Side-chain edits in a nanobody designed against a bacterial putative pterin-4-alpha-carbinolamine dehydratase

Target sequence: MKRLSERAFEKLNNASKALKNNEVLEYLHQLDNWIIAKEGETSQLHKSYKFKNFIEALEFTNRIGAIAEEYNHHPAILTEWGKVEVRWWTHSVGGLHLNDFIMAEKSDGLLR

Starting nanobody sequence: QVQLQESGGGLVQAGGSLRLSCAASRSVSRYHQMNWYRQPPGMQRELVATILEDDYPIYADSVKGRFTISRDRARNTVYLQMNSLKPEDTGVYYCNAIVELSRGYAQKSYWGQGTQVTVSS

A model of the two together, with the target as the first chain:
């Protein structure tokens, strides 16, 4: 199976489906400290990041927003003083898609 | 700091069972996710079971139906019940926890030292 860094963002269509459990575990293994959180019955990738203050948290939030606009795929973002929580999931499949894992990796990349 | 300690490994014949435990050294505000990995001899570490914050389990296909992950929140301990063991289940099993130690802190990952499981034919 290819590494996430080698995968291209996929265009969604009516045939797109949520990942199978083994695929979720394999991709999750490739991410740094992302978890699966449930919102109702919907699985989402979730990570919280720590920052020195609100300004740095807001700057990171805006950088996440920029990649979300670039790929036309949008997360939930919660920004607090010193903390940003990011959640990725794919509404049209009702859960997790490869794209969510790609965006999670790109999110971490913003701090490198 | 959280320390994780695995126990319950050992030598068992094929078809047998083992129960692994992973005890955390202290209570934390949230245990977001607890994982069991294994490293077979000469191979890379692989994720075999995950228990989510709401206790929902996810398994790799290779162990589904044979392994059961569970958690005792009062004891800060996660378990891996391994039934119908096969020689290919041989390896070092590692516990991993992704936790939020205190409000306002980012998630952190902690690893145990590992416990050996050997399944003989």
């Amino acid at each position: 199976m290819k590494r996430l860094s080698e995968r291209a963002f996929e265009k969604l269509n009516n045939a797109s489906k949520a990942l199978k459990n083994n695929e979720v575990l394999e991709y999750l293994h490739q991410l740094d400290n992302w978890i699966i959180a449930k919102e109702g019955e919907t699985s989402q990738l979730h990570k919280s990041y720590k920052f020195k203050n609100f300004i740095e948290a807001l700057e990171f939030t805006n950088r996440i927003g920029a990649i979300a606009e670039e790929y036309n795929h949008h997360p939930a973002i919660l920004t607090e003083w010193g903390k940003v929580e990011v959640r990725w999931w794919t509404h049209s499949v009702g859960g997790l898609h490869l794209n969510d894992f790609i965006m999670a990796e790109k999110s971490d990349g913003l701090l490198r | 700091q959280v320390q994780l300690q695995e126990s319950g490994g050992g030598l068992v014949q094929a078809g047998g069972s083992l129960r692994l435990s992973c005890a955390a050294s202290r209570s934390v505000s949230r245990y977001h996710q607890m994982n069991w990995y294994r490293q077979p001899p000469g191979m890379q570490r692989e994720l075999v079971a995950t228990i989510l914050e709401d206790d929902y389990p996810i398994y790799a296909d290779s162990v589904k139906g044979r392994f059961t992950i569970s958690r005792d929140r009062a004891r800060n301990t996660v378990y891996l019940q391994m039934n119908s063991l096969k020689p290919e289940d041989t390896g070092v099993y590692y516990c991993n926890a992704i936790v939020e130690l205190s409000r306002g802190y980012a998630q952190k990952s902690y690893w145990g030292q590992g416990t050996q499981v050997t399944v003989s034919s």

The nanobody, numbered sequentially rather than by an antibody scheme, initially lay across the target's helical residues Asn21 to His29, the segment from Asn33 to Lys38, and strand residues His46 to Lys50 and Lys83. All structures and changes in binding were computed, not measured. Each step modified the current lead, the best design up to then, and was compared with it. Edited residues belong to the binder, and the residues they touched to the target.

The first step put valine in place of Tyr56, tyrosine in place of Glu100 and valine in place of Ser109. Glu100 had formed a salt bridge with Lys83, while Tyr56 grazed Lys38 and Ser109 grazed Asn33. Predicted affinity decreased sharply. No reliable pose emerged, so the cause could not be located.

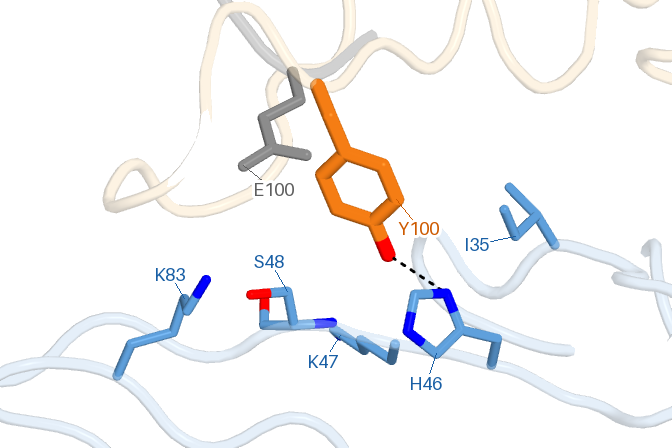
Tyrosine in place of Glu100 near target Ser48 and Lys83, with the old side chain gray, the new one orange and target residues blue. Throughout, dashed lines are the polar contacts of just the one model drawn; the description keeps to bonds found in a majority of the models.

The second step introduced lysine in place of His32, which rested on Ile35, and phenylalanine in place of Gln107, which hydrogen-bonded to His46 and the Asn33 backbone and lay against Lys47. The modelled interaction got stronger, and this became the current lead. Lys32 still touched Ile35. Phe107 packed against Ile35, His46, Lys47 and Ser48, with its backbone hydrogen-bonded to Asn33 and the Ser48 backbone. The ring's broader coverage probably helped, although neither edit was tested alone.

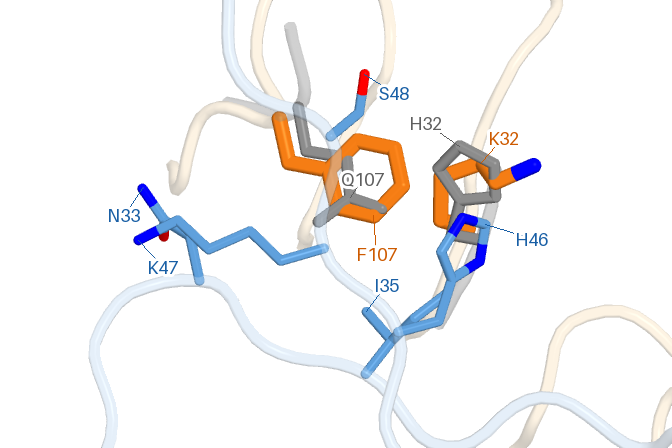
Phenylalanine in place of Gln107 and lysine in place of His32, with target Ile35, His46, Lys47 and Ser48.

Next came phenylalanine in place of Tyr56 and tyrosine in place of Ser109, at positions that only brushed Lys38 and Asn33, respectively. Computed binding went down steeply. Phe56 stayed peripheral, and Tyr109 packed on Asn33 and hydrogen-bonded to its backbone. However, binder Ile98 lost Asn33 and binder Ala106 lost Tyr49, suggesting a disturbed CDR3, the third binding loop.

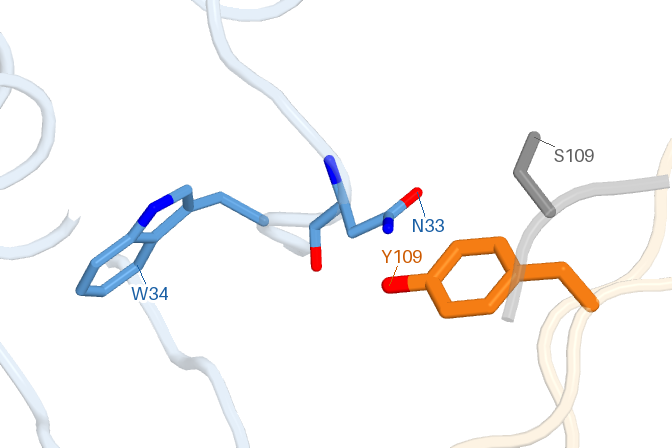
Tyrosine in place of Ser109, with target Asn33 and Trp34.

Aspartate in place of Glu100 was then combined with arginine in place of Ser109, on the fringe of Asn33. The glutamate had paired with Lys83 but also lay near the like-charged Glu85. The pair was computed to be unfavorable. Asp100 held no steady contact, probably being too short, and Arg109 merely skimmed Leu31 and Asn33.

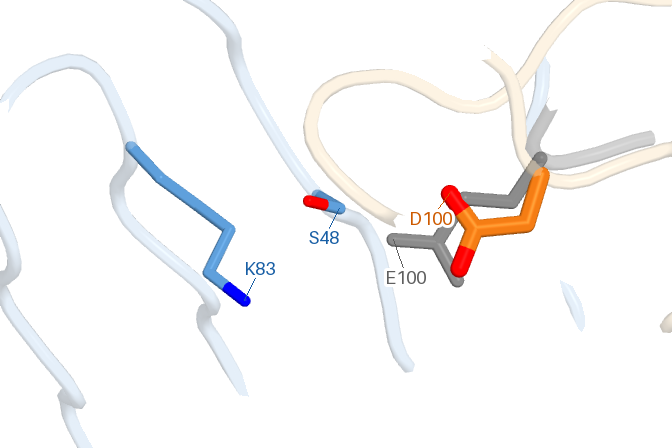
Aspartate in place of Glu100, with target Ser48 and Lys83.

The fifth step placed aspartate in place of Tyr105, which leaned on Lys50, and proline in place of Ala106, which leaned on Tyr49 and Lys50. These edits were predicted to be tolerated, without displacing the lead. Asp105 grazed Ser48, Pro106 kept only Lys50, and binder Phe107 lost its backbone bond to Ser48. The contacts did not explain why these losses cost so little.

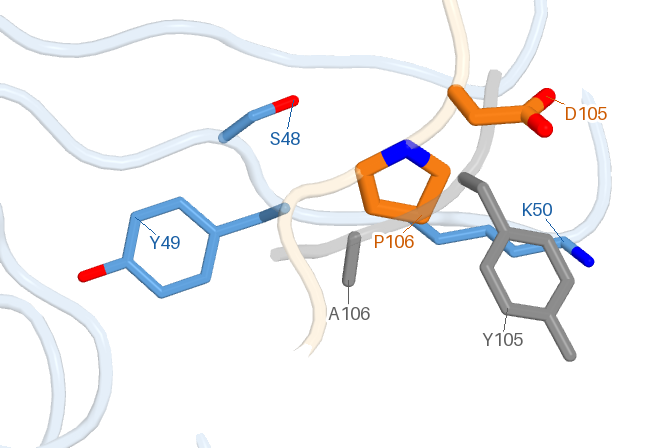
Proline in place of Ala106 and aspartate in place of Tyr105, with target Ser48, Tyr49 and Lys50.

Leucine in place of Gln33 followed, with asparagine in place of Ser109. The glutamine had packed on Ile35 and hydrogen-bonded to the Ile36 backbone; the serine hardly reached Asn33. The combination was predicted to be very damaging and gave no dependable pose. Leucine's side chain cannot form that hydrogen bond, which may have contributed.

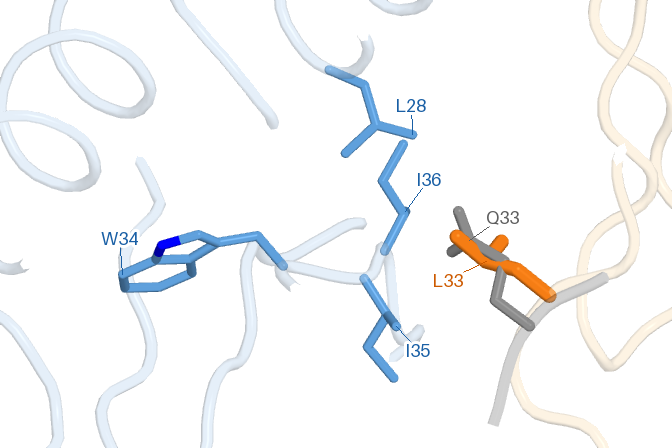
Leucine in place of Gln33, with target Leu28, Ile35 and Ile36.

The seventh step used leucine in place of Tyr105, lysine in place of Phe107 and alanine in place of Ser109. The old residues had touched, respectively, Lys50, the patch around Ile35 and His46, and the edge of Asn33. Predicted affinity decreased greatly, and the binder's placement became uncertain. Exchanging a well-packed ring for a positive charge near Lys47 was one plausible cause.

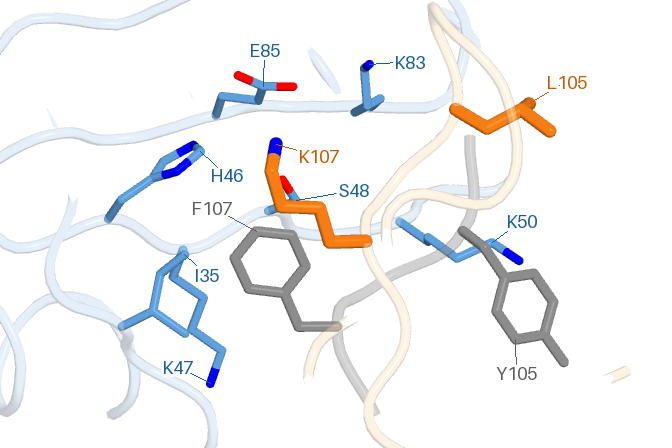
Lysine in place of Phe107 and leucine in place of Tyr105, with target Ile35, His46, Lys47 and Lys50.

Aspartate in place of Tyr56 came next, alongside tyrosine in place of Gly104. Tyr56 had lightly touched Lys38, and Gly104 had skirted Lys50, Gly82 and Lys83. Computed binding went up, and both edits were carried forward. Binder Asp56 and Asp54 now formed salt bridges with Lys38, while the backbones of binder Tyr104 and Arg103 hydrogen-bonded to Lys50 and Lys83, respectively. Charge pairing, a better-seated CDR3 or both could have accounted for the gain.

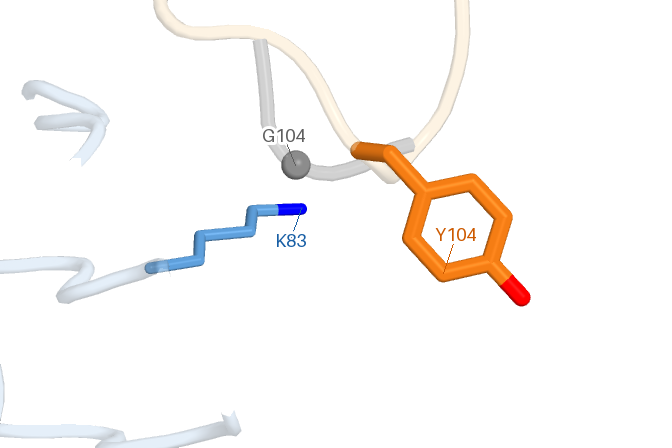
Tyrosine in place of Gly104, with target Lys83.

The ninth step tried arginine in place of Tyr59, which brushed Asn21, Asn22 and Leu25, and leucine in place of Phe107, which spanned Ile35 and His46 to Ser48. The modelled interaction got weaker. Arg59 remained marginal. Leu107 kept Ile35 and a backbone bond to Ser48 but lost Asn33, His46 and Lys47, suggesting that greasiness alone could not replace the ring.

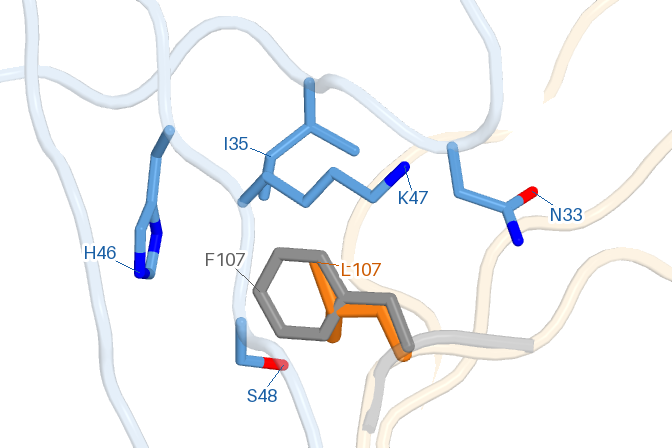
Leucine in place of Phe107, with target Ile35, His46, Lys47 and Ser48.

Phenylalanine in place of Gln33 was paired with asparagine in place of Phe107. Both old residues had packed on Ile35, with Gln33 also bonding to Ile36 and Phe107 covering His46 to Ser48. This was computed to be strongly unfavorable. Phe33 packed on Leu28, Ile35 and Ile36 without the hydrogen bond. Asn107 bonded to Asn33 and Ser48 but left Ile35 and His46. Either loss could have outweighed the new packing.

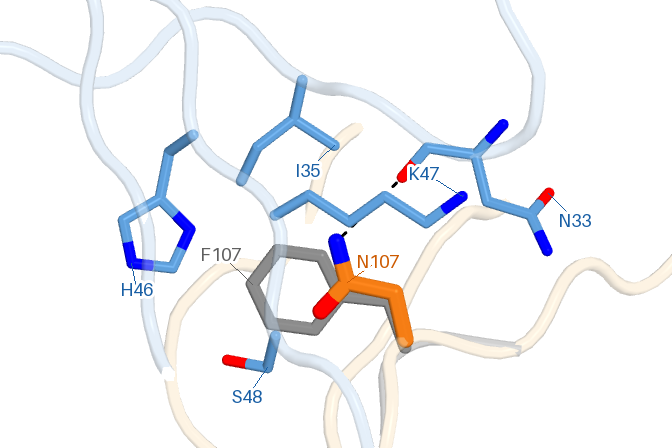
Asparagine in place of Phe107, with target Asn33, Ile35, His46 and Ser48.

The eleventh step introduced threonine in place of Ile58, which rested on Asn21 and Leu25, and aspartate in place of Glu100, the partner of Lys83. Computed binding went far down. Thr58 kept both neighbors, though with less nonpolar surface, and Asp100 again found no stable partner. Binder Asp54 also lost Lys38, and binder Phe107 its backbone bond to Ser48, so the disruption appeared widespread.

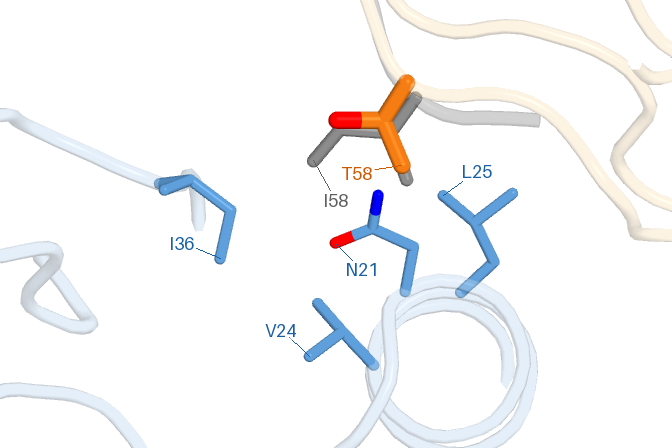
Threonine in place of Ile58, with target Asn21, Val24 and Leu25.

Another step combined aspartate in place of Leu52, threonine in place of Ile58 and glycine in place of Ala106. These had packed, in turn, on Ile36, on Asn21 and Leu25, and on Tyr49 and Lys50. A large decrease in predicted affinity followed. Thr58 held its contacts, but Asp52 and Gly106 made only glancing ones, and binder Asp54 lost its salt bridge. Thinner hydrophobic packing was the likely cost.

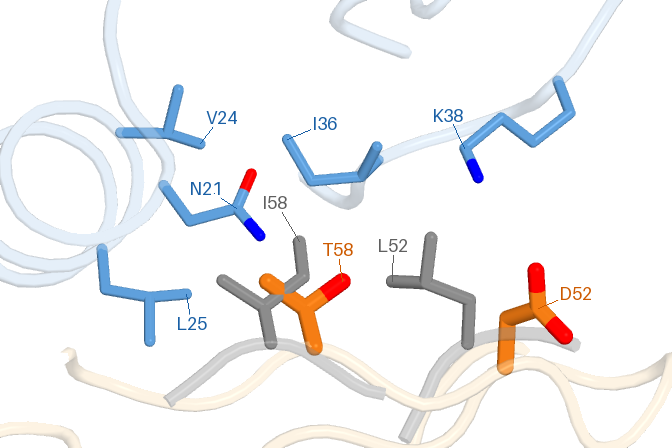
Threonine in place of Ile58 and aspartate in place of Leu52, with target Leu25, Ile36 and Lys38.

Threonine in place of Ile98, which lay against Asn33 and Ile35, was tested with glycine in place of Phe107, which covered Ile35 and His46 to Ser48. The modelled interaction got much weaker. Thr98 retained only Ile35, and Gly107 scarcely touched Asn33 and Ser48. A new backbone bond from binder Ser109 to Asn33 apparently could not offset the emptied patch.

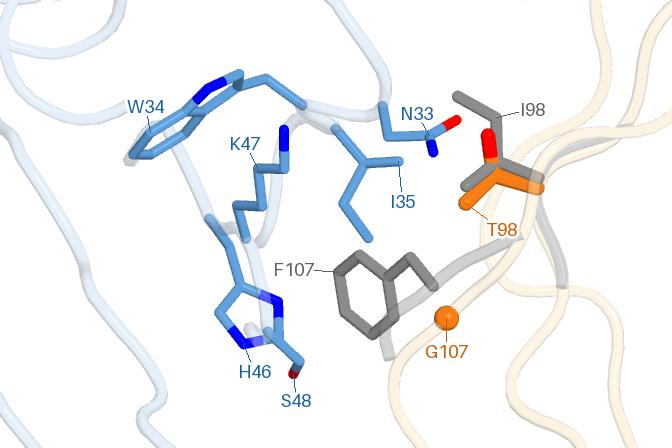
Glycine in place of Phe107 and threonine in place of Ile98, with target Asn33, Ile35 and His46.

The fourteenth step put threonine in place of Ile58, beside Asn21 and Leu25, and arginine in place of Glu100, opposite Lys83. The edits were predicted to be highly damaging, and no trustworthy pose was found. Repulsion between arginine and Lys83 may have compounded poorer packing on the helix.

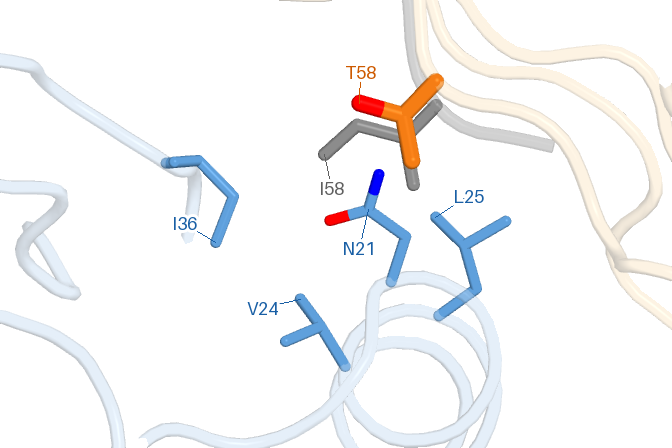
Threonine in place of Ile58, with target Asn21, Leu25 and Ile36.

Phenylalanine in place of Leu52, which touched Ile36, was then joined by leucine in place of Ile58, which touched Asn21 and Leu25. Predicted affinity decreased markedly. Both kept their partners, with Phe52 adding Lys38 and Leu58 adding Val24. The contacts did not explain the result, though the new shapes may have fitted poorly.

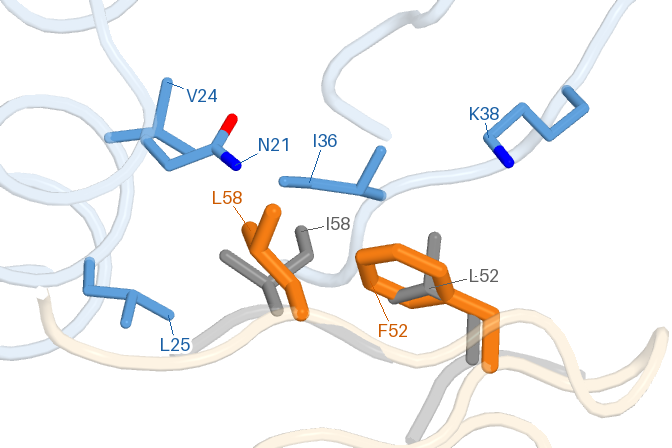
Leucine in place of Ile58 and phenylalanine in place of Leu52, with target Val24, Leu25, Ile36 and Lys38.

The sixteenth step used asparagine in place of Asp54, valine in place of Ile98 and leucine in place of Phe107. Asp54 had paired with Lys38, while the other two shared Asn33 and Ile35, with Phe107 extending over His46 to Ser48. Computed binding went down. Asn54 only grazed Lys38, Val98 and Leu107 both lost Asn33, and Leu107 also left His46 and Lys47. Reduced CDR3 coverage was a likely contributor.

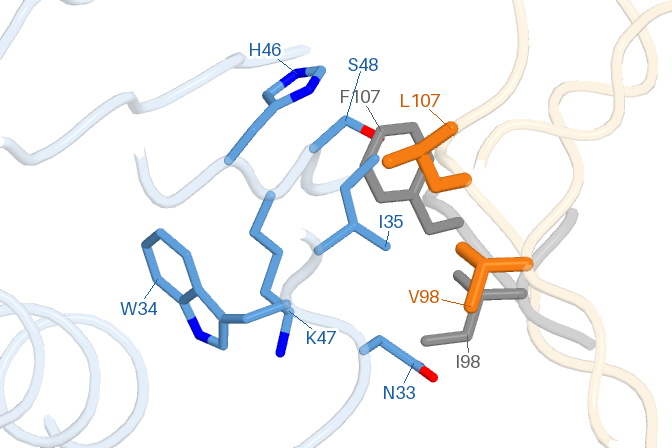
Leucine in place of Phe107 and valine in place of Ile98, with target Asn33, Ile35 and His46.

Phenylalanine in place of Tyr31, which had no lasting target contact, accompanied asparagine in place of Asp54, a partner of Lys38. Predicted affinity was essentially unchanged, and the lead stood. Phe31 stayed clear of the target and Asn54 lost the salt bridge. That bridge seemed dispensable, perhaps because binder Asp56 also paired with Lys38.

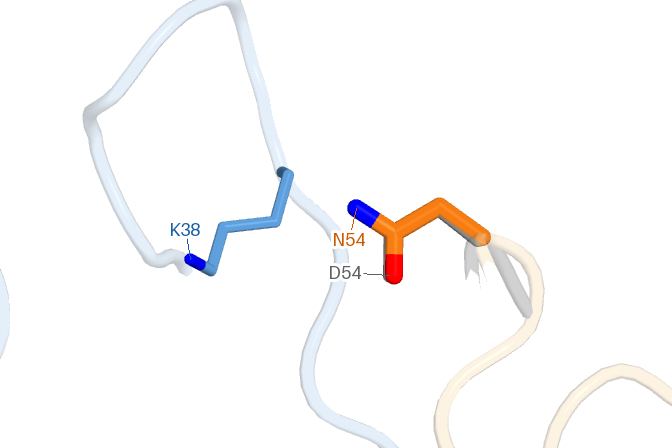
Asparagine in place of Asp54, with target Lys38.

The eighteenth step introduced glutamine in place of Glu100, glycine in place of Tyr105 and glutamine in place of Lys108. Glu100 had sat between Lys83 and Glu85, while Tyr105 now only brushed Ser48 and Lys108 brushed Asn33. The set was predicted to be advantageous and became the current lead. Gln100 and the Gly105 backbone both hydrogen-bonded to Ser48, Gln108 stayed peripheral, and the backbone of binder Ser109 bonded to Asn33. These bonds and relief of repulsion from Glu85 may have outweighed the lost salt bridges at binder positions 54 and 100 and the lost contact between binder Ala106 and Lys50.

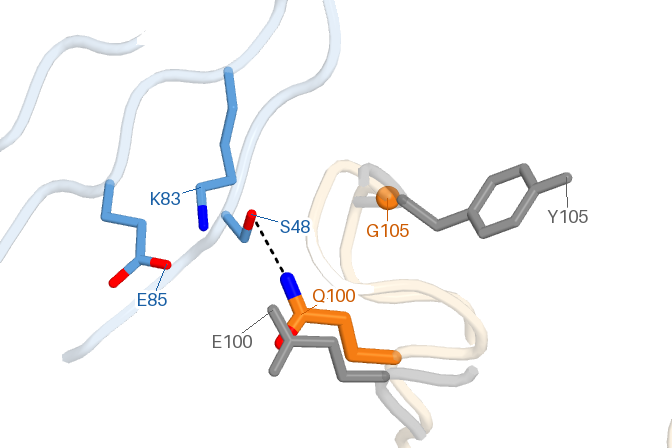
Glutamine in place of Glu100 and glycine in place of Tyr105, with target Ser48, Lys83 and Glu85.

This design was the best overall, with a confidently modelled interface and far higher predicted affinity than the start. It carried Lys32, Asp56, Gln100, Tyr104, Gly105, Phe107 and Gln108.

Final nanobody sequence: QVQLQESGGGLVQAGGSLRLSCAASRSVSRYKQMNWYRQPPGMQRELVATILEDDDPIYADSVKGRFTISRDRARNTVYLQMNSLKPEDTGVYYCNAIVQLSRYGAFQSYWGQGTQVTVSS

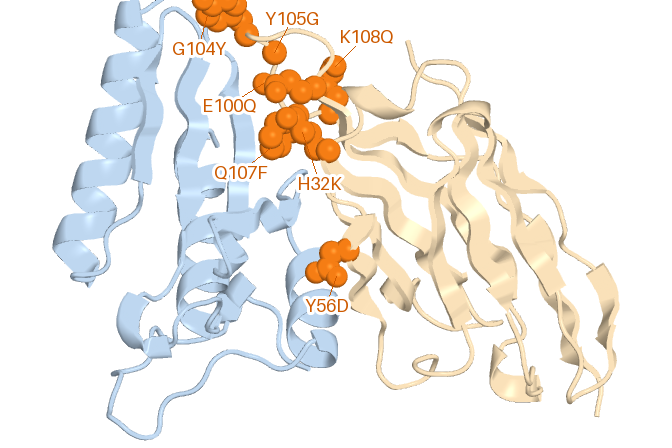
The final complex, with the target pale blue, the binder pale orange and side chains that differ from the start as orange spheres.

Because edits always came in groups, preferences at single positions remained inferences. The predictions favored an aromatic ring at binder position 107 over target Ile35 and His46 to Ser48, supported by binder Ile98. They favored keeping binder Gln33 bonded to the target's Ile36 backbone, and binder Leu52 and Ile58 against target Ile36 and Leu25. An acid at binder position 56 suited target Lys38, while glutamine at 100 and glycine at 105 suited hydrogen bonding to target Ser48. The predictions argued against smaller or polar residues at binder positions 98 and 107, reshaping 52 and 58, hydrophobic residues at 33, and aspartate, arginine or tyrosine at 100. Every design that replaced binder Ser109 also lost predicted affinity, despite that residue's slight contact with the target.